Client: What is the target, and where does the binder sit?

Consultant: It is an EthD domain-containing protein from Herpotrichiellaceae. The binder, a nanobody, is modelled against a largely hydrophobic patch formed by helices, a loop and a strand. All structures and outcomes here come from computation rather than experiment.

Client: The target sequence is: MPYITMVAYPDTPTATFDEEYYVHKHLPMVFQQWEMYGLLDWKVIKFDKNPGDSRPYIAASYMTWNSAESFKTATATDSMVLMIEDLKNFSNIEPVFLNGSIIGSR

The starting nanobody is: QVQLVESGGGLVQAGGSLRLSCAASRSIYIPLRMGWYRQAPGKQRELVADIKLLGKTNYADSVKGRFTIARDNAKNTAYLQMNSLKPEDTAVYYCNALVFDPNLEDLWGQGTQVTVSS

The predicted pose of the binder on its target:
Amino acid sequence: MPYITMVAYPDTPTATFDEEYYVHKHLPMVFQQWEMYGLLDWKVIKFDKNPGDSRPYIAASYMTWNSAESFKTATATDSMVLMIEDLKNFSNIEPVFLNGSIIGSR
Amino acid sequence: QVQLVESGGGLVQAGGSLRLSCAASRSIYIPLRMGWYRQAPGKQRELVADIKLLGKTNYADSVKGRFTIARDNAKNTAYLQMNSLKPEDTAVYYCNALVFDPNLEDLWGQGTQVTVSS
């Protein structure tokens, strides 16, 4: 069953986020490291502001895995250290992680 | 199976120092958050300190300025430096970790006794 992981970056007054690095350096490196473990694709969402000029999150990645077990295996490898260390190269934001199974689609 | 291994507790006189360690099993991914809770007899378990992935820290008001939390992601280990200890710091200290688990359940250590004598 496909499994979805999201990494979301909260919008705060002091937040910095380099979307060019994220899209062109970080996510390609993640895919290079984790494709062999069943990471199928990734997308990055840049969020629009809500009415009233607010938004809870600046951006998020949306990744599809062939299974939850594949995700668990990938994150238990030394490449996870590489990914965590790379976070500071594009953001000062502590990310929020949201994971789950797809329970409906078209 | 994920495990947390705690060390560093003991008996110390007021004004003294202790350093707690908590290591997560090398068979798990890096914890999203690591920290300590404490529980004194007859009281509820309370957060002492935690530290997030990029090093953002959170401390209970009662320990600010006296305790320092740090983490070493390469070793999956967190450390709690406890200085200027007071008798009211006496408690069982439990390591806590939030890991990349599909269910995102917290993990808990066995607890280590810290006793501060006057």

How do they meet?

Consultant: Numbering runs sequentially along each chain, with no antibody scheme. CDR1 lies against the target's helical stretch from T75 to I84, CDR2 hydrogen-bonds to its loop residue E94, and CDR3 reaches F71 and F97. Each mutant is compared with the parent, the best design so far.

Client: What do Y29→S and L32→I in CDR1 do, with F100→L in CDR3?

Consultant: Predicted binding is improved, and this mutant becomes the parent. S29 keeps the target's T75 but loses A76, I32 still meets F97, and L100 retains F71 and F97 while giving up T75 and M80. The shrinking contacts don't explain the gain, and no swap can be credited alone.

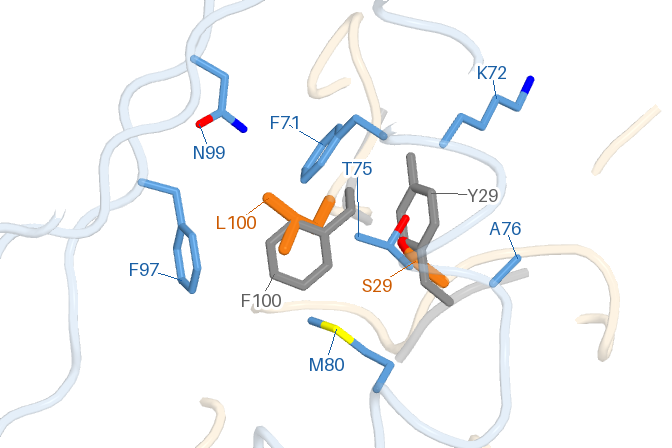
F100→L and Y29→S are shown near the target's F71, T75, A76 and F97, with old side chains gray, new ones orange and target residues blue. Throughout, dashed lines are the polar contacts of just the one model drawn; the description keeps to bonds found in a majority of the models.

Client: What about I30→K, L54→Y and L104→K, one in each CDR?

Consultant: Predicted affinity decreases sharply, and no reliable pose emerges. In the parent, I30 touches the target's V81 and I84, L54 nestles against L87, K88 and N92 through E94, and L104 has no lasting contact. A charge at 30 or a bulky ring at 54 could each disrupt that packing.

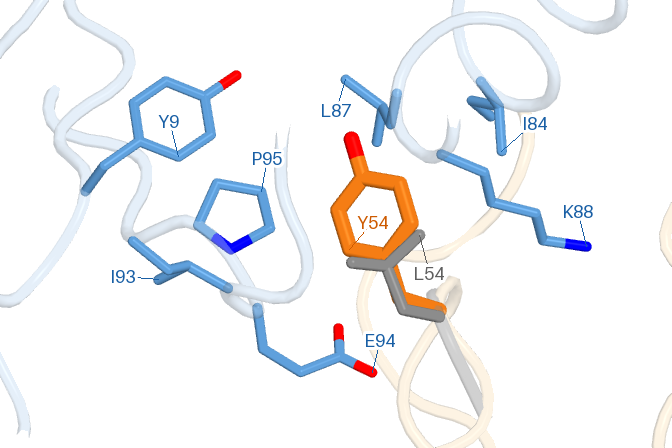
L54→Y is overlaid on the parent's pose beside the target's L87, K88, I93 and E94.

Client: And L54→F with L100→H and P102→S?

Consultant: This mutant is predicted to bind much more weakly, with no dependable placement. Polar histidine replaces a leucine facing the target's F71 and F97, serine replaces a rigid proline resting on A68 and K72, and position 54 again gets a ring. Any of these might be responsible.

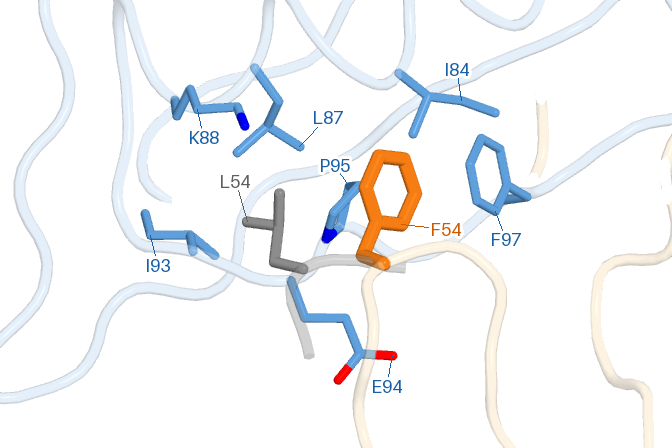
L54→F appears among the target's L87, K88, I93 and E94.

Client: How does L100→I fare alone?

Consultant: It is predicted to be neutral, so the parent stays. Isoleucine meets the target's F71 and F97 just as leucine does, suggesting that either shape serves at this size.

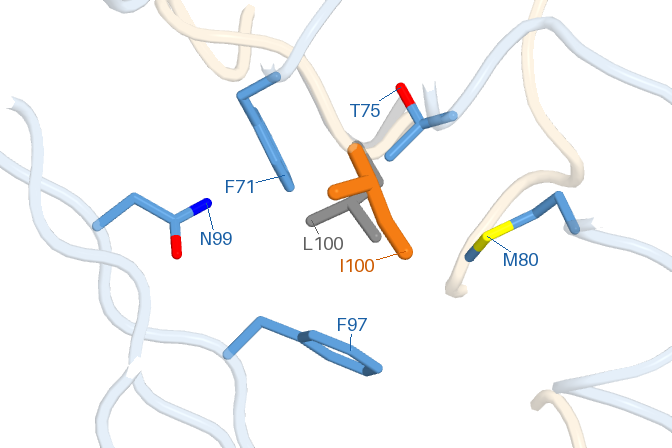
L100→I is shown with the target's F71, T75, M80 and F97.

Client: What happens with L53→E in CDR2 and L100→M?

Consultant: Predicted binding is greatly reduced, and the pose becomes uncertain. The parent's L53 lies against the target's I84 and F97, with its backbone bonded to E94. Glutamate would bring negative charge to a greasy spot near an acid, a plausible cause, although methionine may contribute.

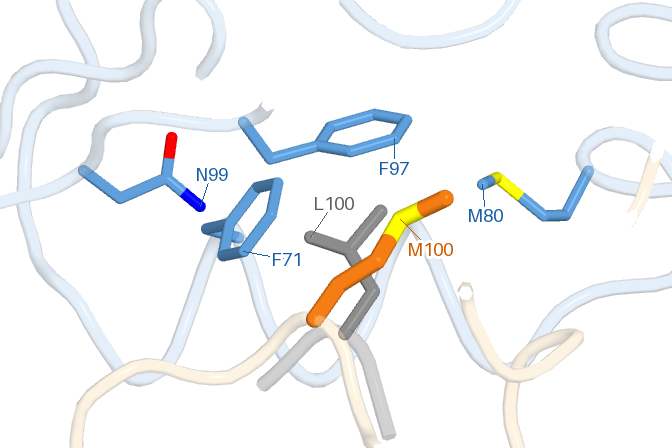
L100→M is overlaid on the parent's pose near the target's F71, M80 and F97.

Client: And D101→E with L104→I, both in CDR3?

Consultant: Predicted binding is essentially unchanged, and neither is kept. Position 101 goes from grazing the target's F71 to grazing K72, while 104 still finds no stable partner. These are conservative swaps at the margin.

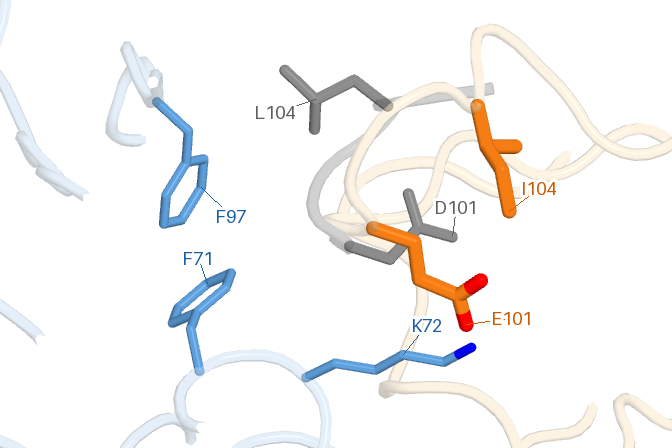
D101→E and L104→I appear with the target's F71, K72 and F97.

Client: What does I30→F do?

Consultant: It is predicted to be beneficial and is carried forward. Isoleucine touches the target's V81 and I84, whereas phenylalanine covers M80 and I84 and forms a backbone-to-backbone hydrogen bond with T75. The binder's S29 now hydrogen-bonds to T75 too, L100 reaches that threonine, and D101 meets K72. The larger hydrophobic side chain seems to seat both loops better.

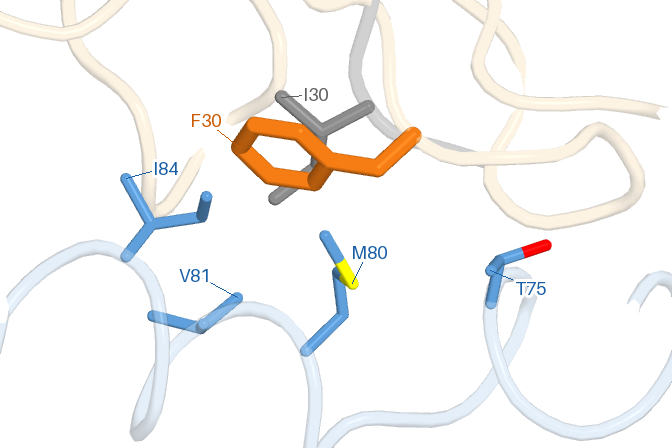
I30→F is shown against the target's T75, M80, V81 and I84.

Client: What about D101→G?

Consultant: Predicted affinity holds about level, so the parent keeps aspartate. Contact with the target's K72 gives way to a backbone hydrogen bond with N99. The acidic side chain appears dispensable.

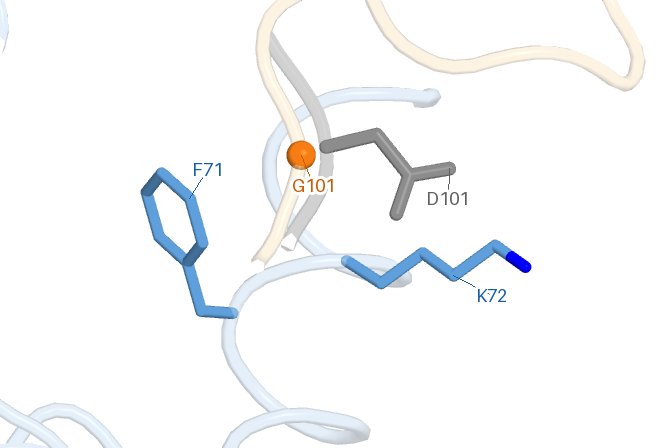
D101→G appears beside the target's F71 and K72.

Client: And L53→R?

Consultant: This swap is predicted to be strongly deleterious, leaving no trustworthy pose. The parent's leucine sits among the target's I84, L87 and F97, where a long, charged side chain would be hard to bury. Together with the glutamate mutant, this suggests the spot dislikes either charge.

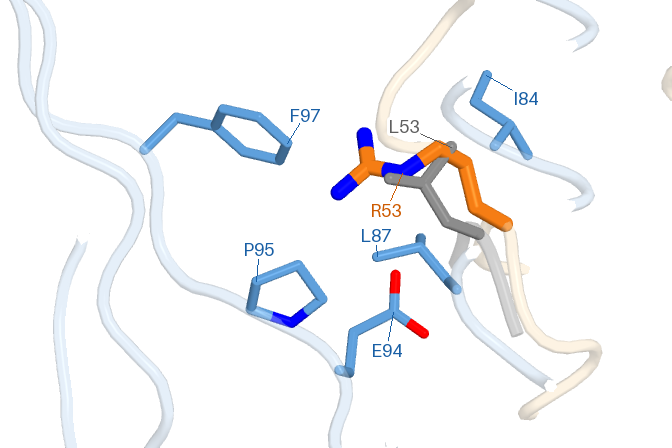
L53→R is shown with the target's I84, L87, E94 and F97.

Client: How about R26→K and S29→D in CDR1, plus D101→S?

Consultant: The mutant is predicted to bind more weakly. The salt bridge from R26 to the target's D78 disappears, and the new residues at 29 and 101 only brush K72. Hydrogen bonds to T75 from the binder's 29, 30 and 100 are lost. That may be the cost, though the swaps aren't separated.

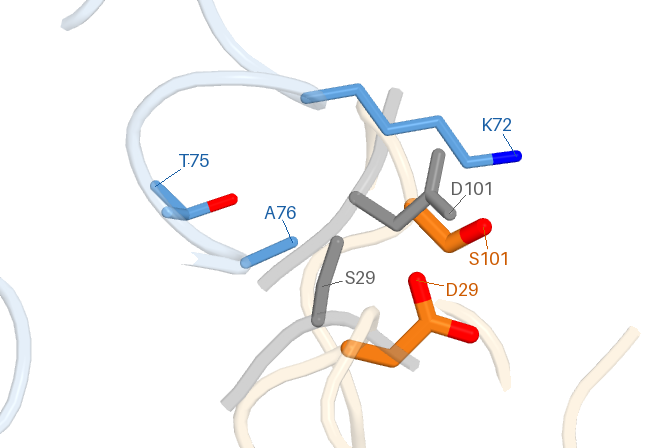
S29→D and D101→S appear near the target's K72, T75 and A76.

Client: What do S29→G and F30→Y do together?

Consultant: Predicted affinity decreases. Glycine lacks serine's hydroxyl and merely skims the target's T75 and A76. Tyrosine still covers M80 and I84 and adds V81, but the hydrogen bonds to T75 vanish, including that from the binder's L100. Hydrophobic coverage apparently doesn't make up for them.

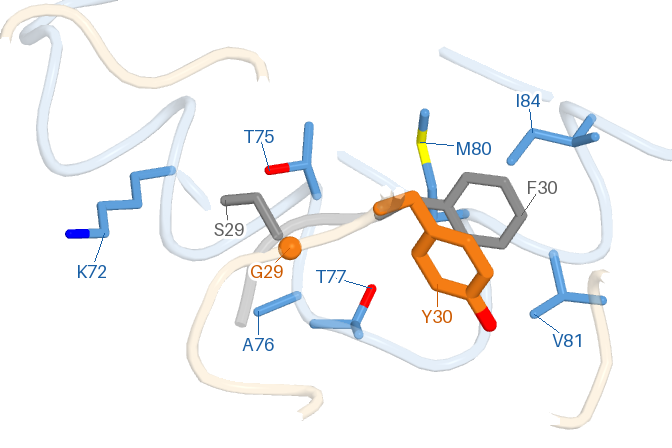
F30→Y and S29→G are shown along the target's T75, A76, M80, V81 and I84.

Client: And L54→V with L100→M?

Consultant: Predicted binding is reduced. The shorter valine keeps its backbone bond to the target's E94 but loses N92, and the neighboring L53 lets go of L87. Methionine keeps leucine's packing partners without the backbone bond to T75. Either could matter.

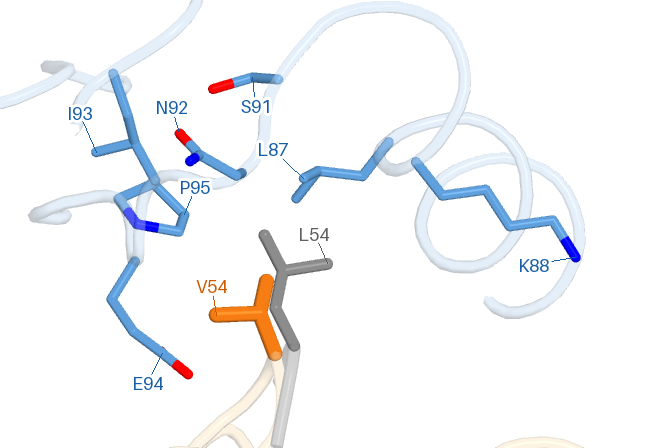
L54→V appears among the target's L87, N92, I93 and E94.

Client: What does L100→V do alone?

Consultant: It is predicted to be deleterious. Valine still touches the target's F71, T75 and F97, but loses M80 and the T75 hydrogen bond. The binder's F30 also loses its T75 bond, and P102 leaves A68 and K72. Since isoleucine is tolerated in an earlier parent, insufficient size is a likelier cause than branching.

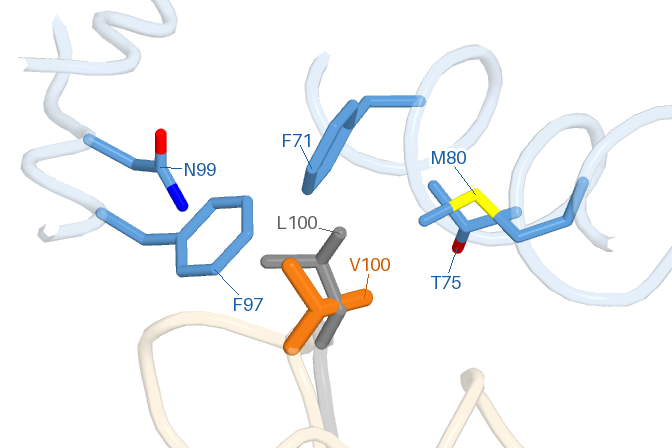
L100→V is shown with the target's F71, T75, M80 and F97.

Client: What about L100→F with D101→P?

Consultant: The pair is predicted to weaken binding. Phenylalanine holds the target's F71 and F97 but not T75 or M80, proline shifts position 101 from K72 to F71, and F30 loses its T75 bond. Either the ring or proline's constrained backbone might reposition CDR3.

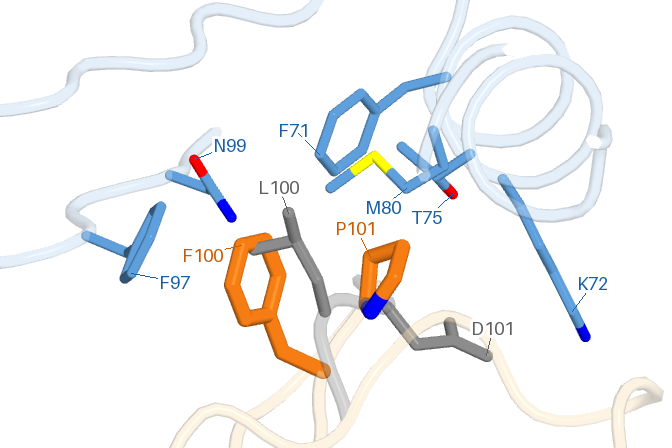
L100→F and D101→P appear near the target's F71, K72, T75 and F97.

Client: How do K52→L and L53→V in CDR2 fare?

Consultant: This mutant is predicted to bind more tightly and becomes the parent. Leucine rests on the target's E94, as lysine does. Valine keeps I84 and the backbone bond to E94, trading L87 and F97 for P95. Elsewhere the binder's F30 gains V81, and D101 bonds through its backbone to N99. A subtle reseating may help, but the credit belongs to the pair.

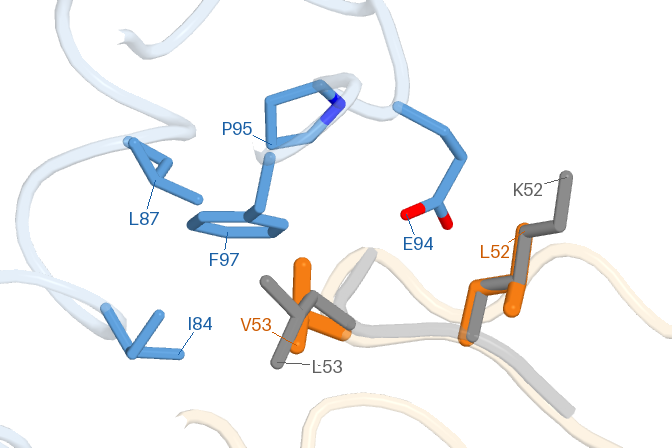
L53→V and K52→L are shown with the target's I84, L87, E94, P95 and F97.

Client: And I28→V in CDR1?

Consultant: The swap is predicted to be neutral and isn't retained. Both residues only graze the target's A76, so one carbon fewer probably matters little.

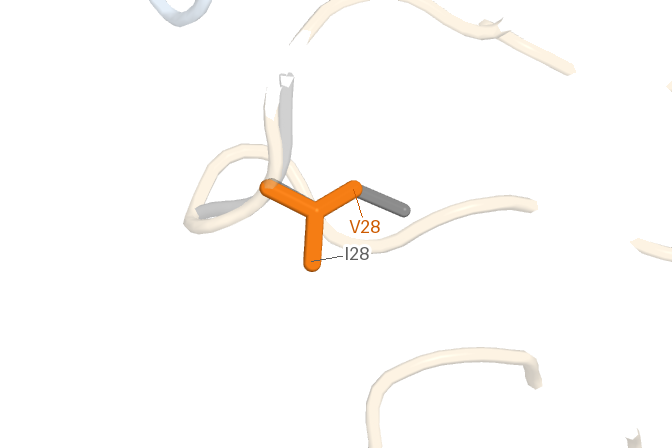
I28→V is shown with no target residue near enough to draw.

Client: What happens with L54→V and L100→A?

Consultant: Predicted affinity falls steeply, and no convincing pose remains. The parent's L54 spans the target's L87, K88 and N92 through E94, while L100 touches F71, T75, M80 and F97. Shrinking both probably leaves two hydrophobic spots underfilled.

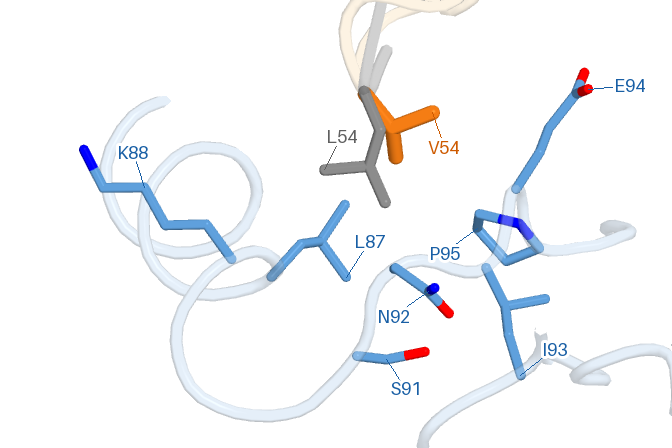
L54→V appears beside the target's L87, K88, N92, I93 and E94.

Client: And L104→G?

Consultant: Predicted binding is reduced. Leucine only skirts the target's F97 and N99, and glycine has no lasting contact. The binder's D101 gains a salt bridge to K72 but loses its backbone bond to N99, and P102 loses its backbone bond to Y3. Leucine may help hold a CDR3 shape that flexible glycine relaxes.

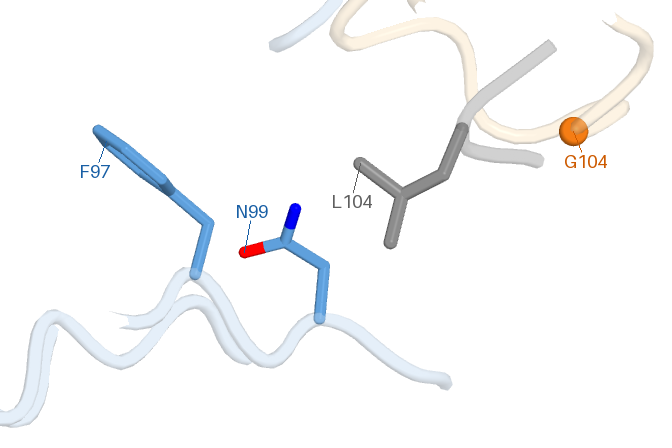
L104→G is shown near the target's F97 and N99.

Client: Which design comes out best overall?

Consultant: The one combining Y29→S, I30→F, L32→I, K52→L, L53→V and F100→L. It is predicted to bind far more tightly than the start, with a confidently modelled interface.

Its sequence is: QVQLVESGGGLVQAGGSLRLSCAASRSISFPIRMGWYRQAPGKQRELVADILVLGKTNYADSVKGRFTIARDNAKNTAYLQMNSLKPEDTAVYYCNALVLDPNLEDLWGQGTQVTVSS

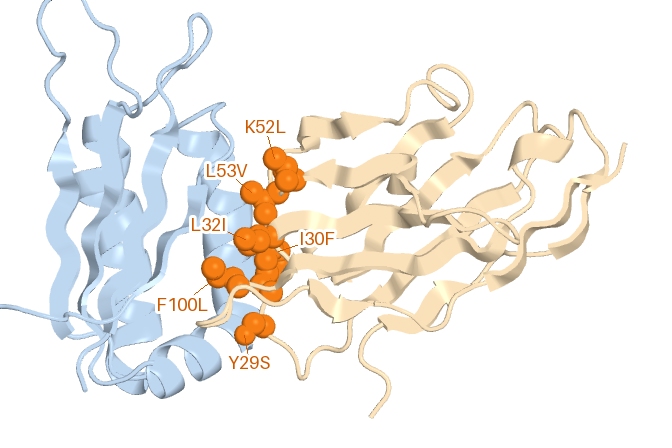
The whole final complex shows the target in pale blue, the binder in pale orange and side chains differing from the start as orange spheres.

Client: So what does this target want from a binder?

Consultant: The predictions favor well-sized hydrophobic side chains backed by hydrogen bonds. On the binder, that means phenylalanine at 30 over the target's M80, V81 and I84, and a leucine-sized residue at 100 against F71 and F97. Those two backbones and serine at 29 hydrogen-bond to the target's T75. In CDR2, they favor leucine at 52 paired with valine at 53, and leucine at 54 against the target's L87 and I93, with the backbone from 53 to 56 gripping E94. Proline at 102 rests on the target's Y3, A68, F71 and K72, while binder positions 28 and 101 allow some variation.

The predictions argue against arginine at 53, valine at 100 and glycine at 104. Less certainly, because these come with other swaps, they also disfavor glutamate at 53, lysine at 30, rings or valine at 54, and changes that cost the hydrogen bonds to T75.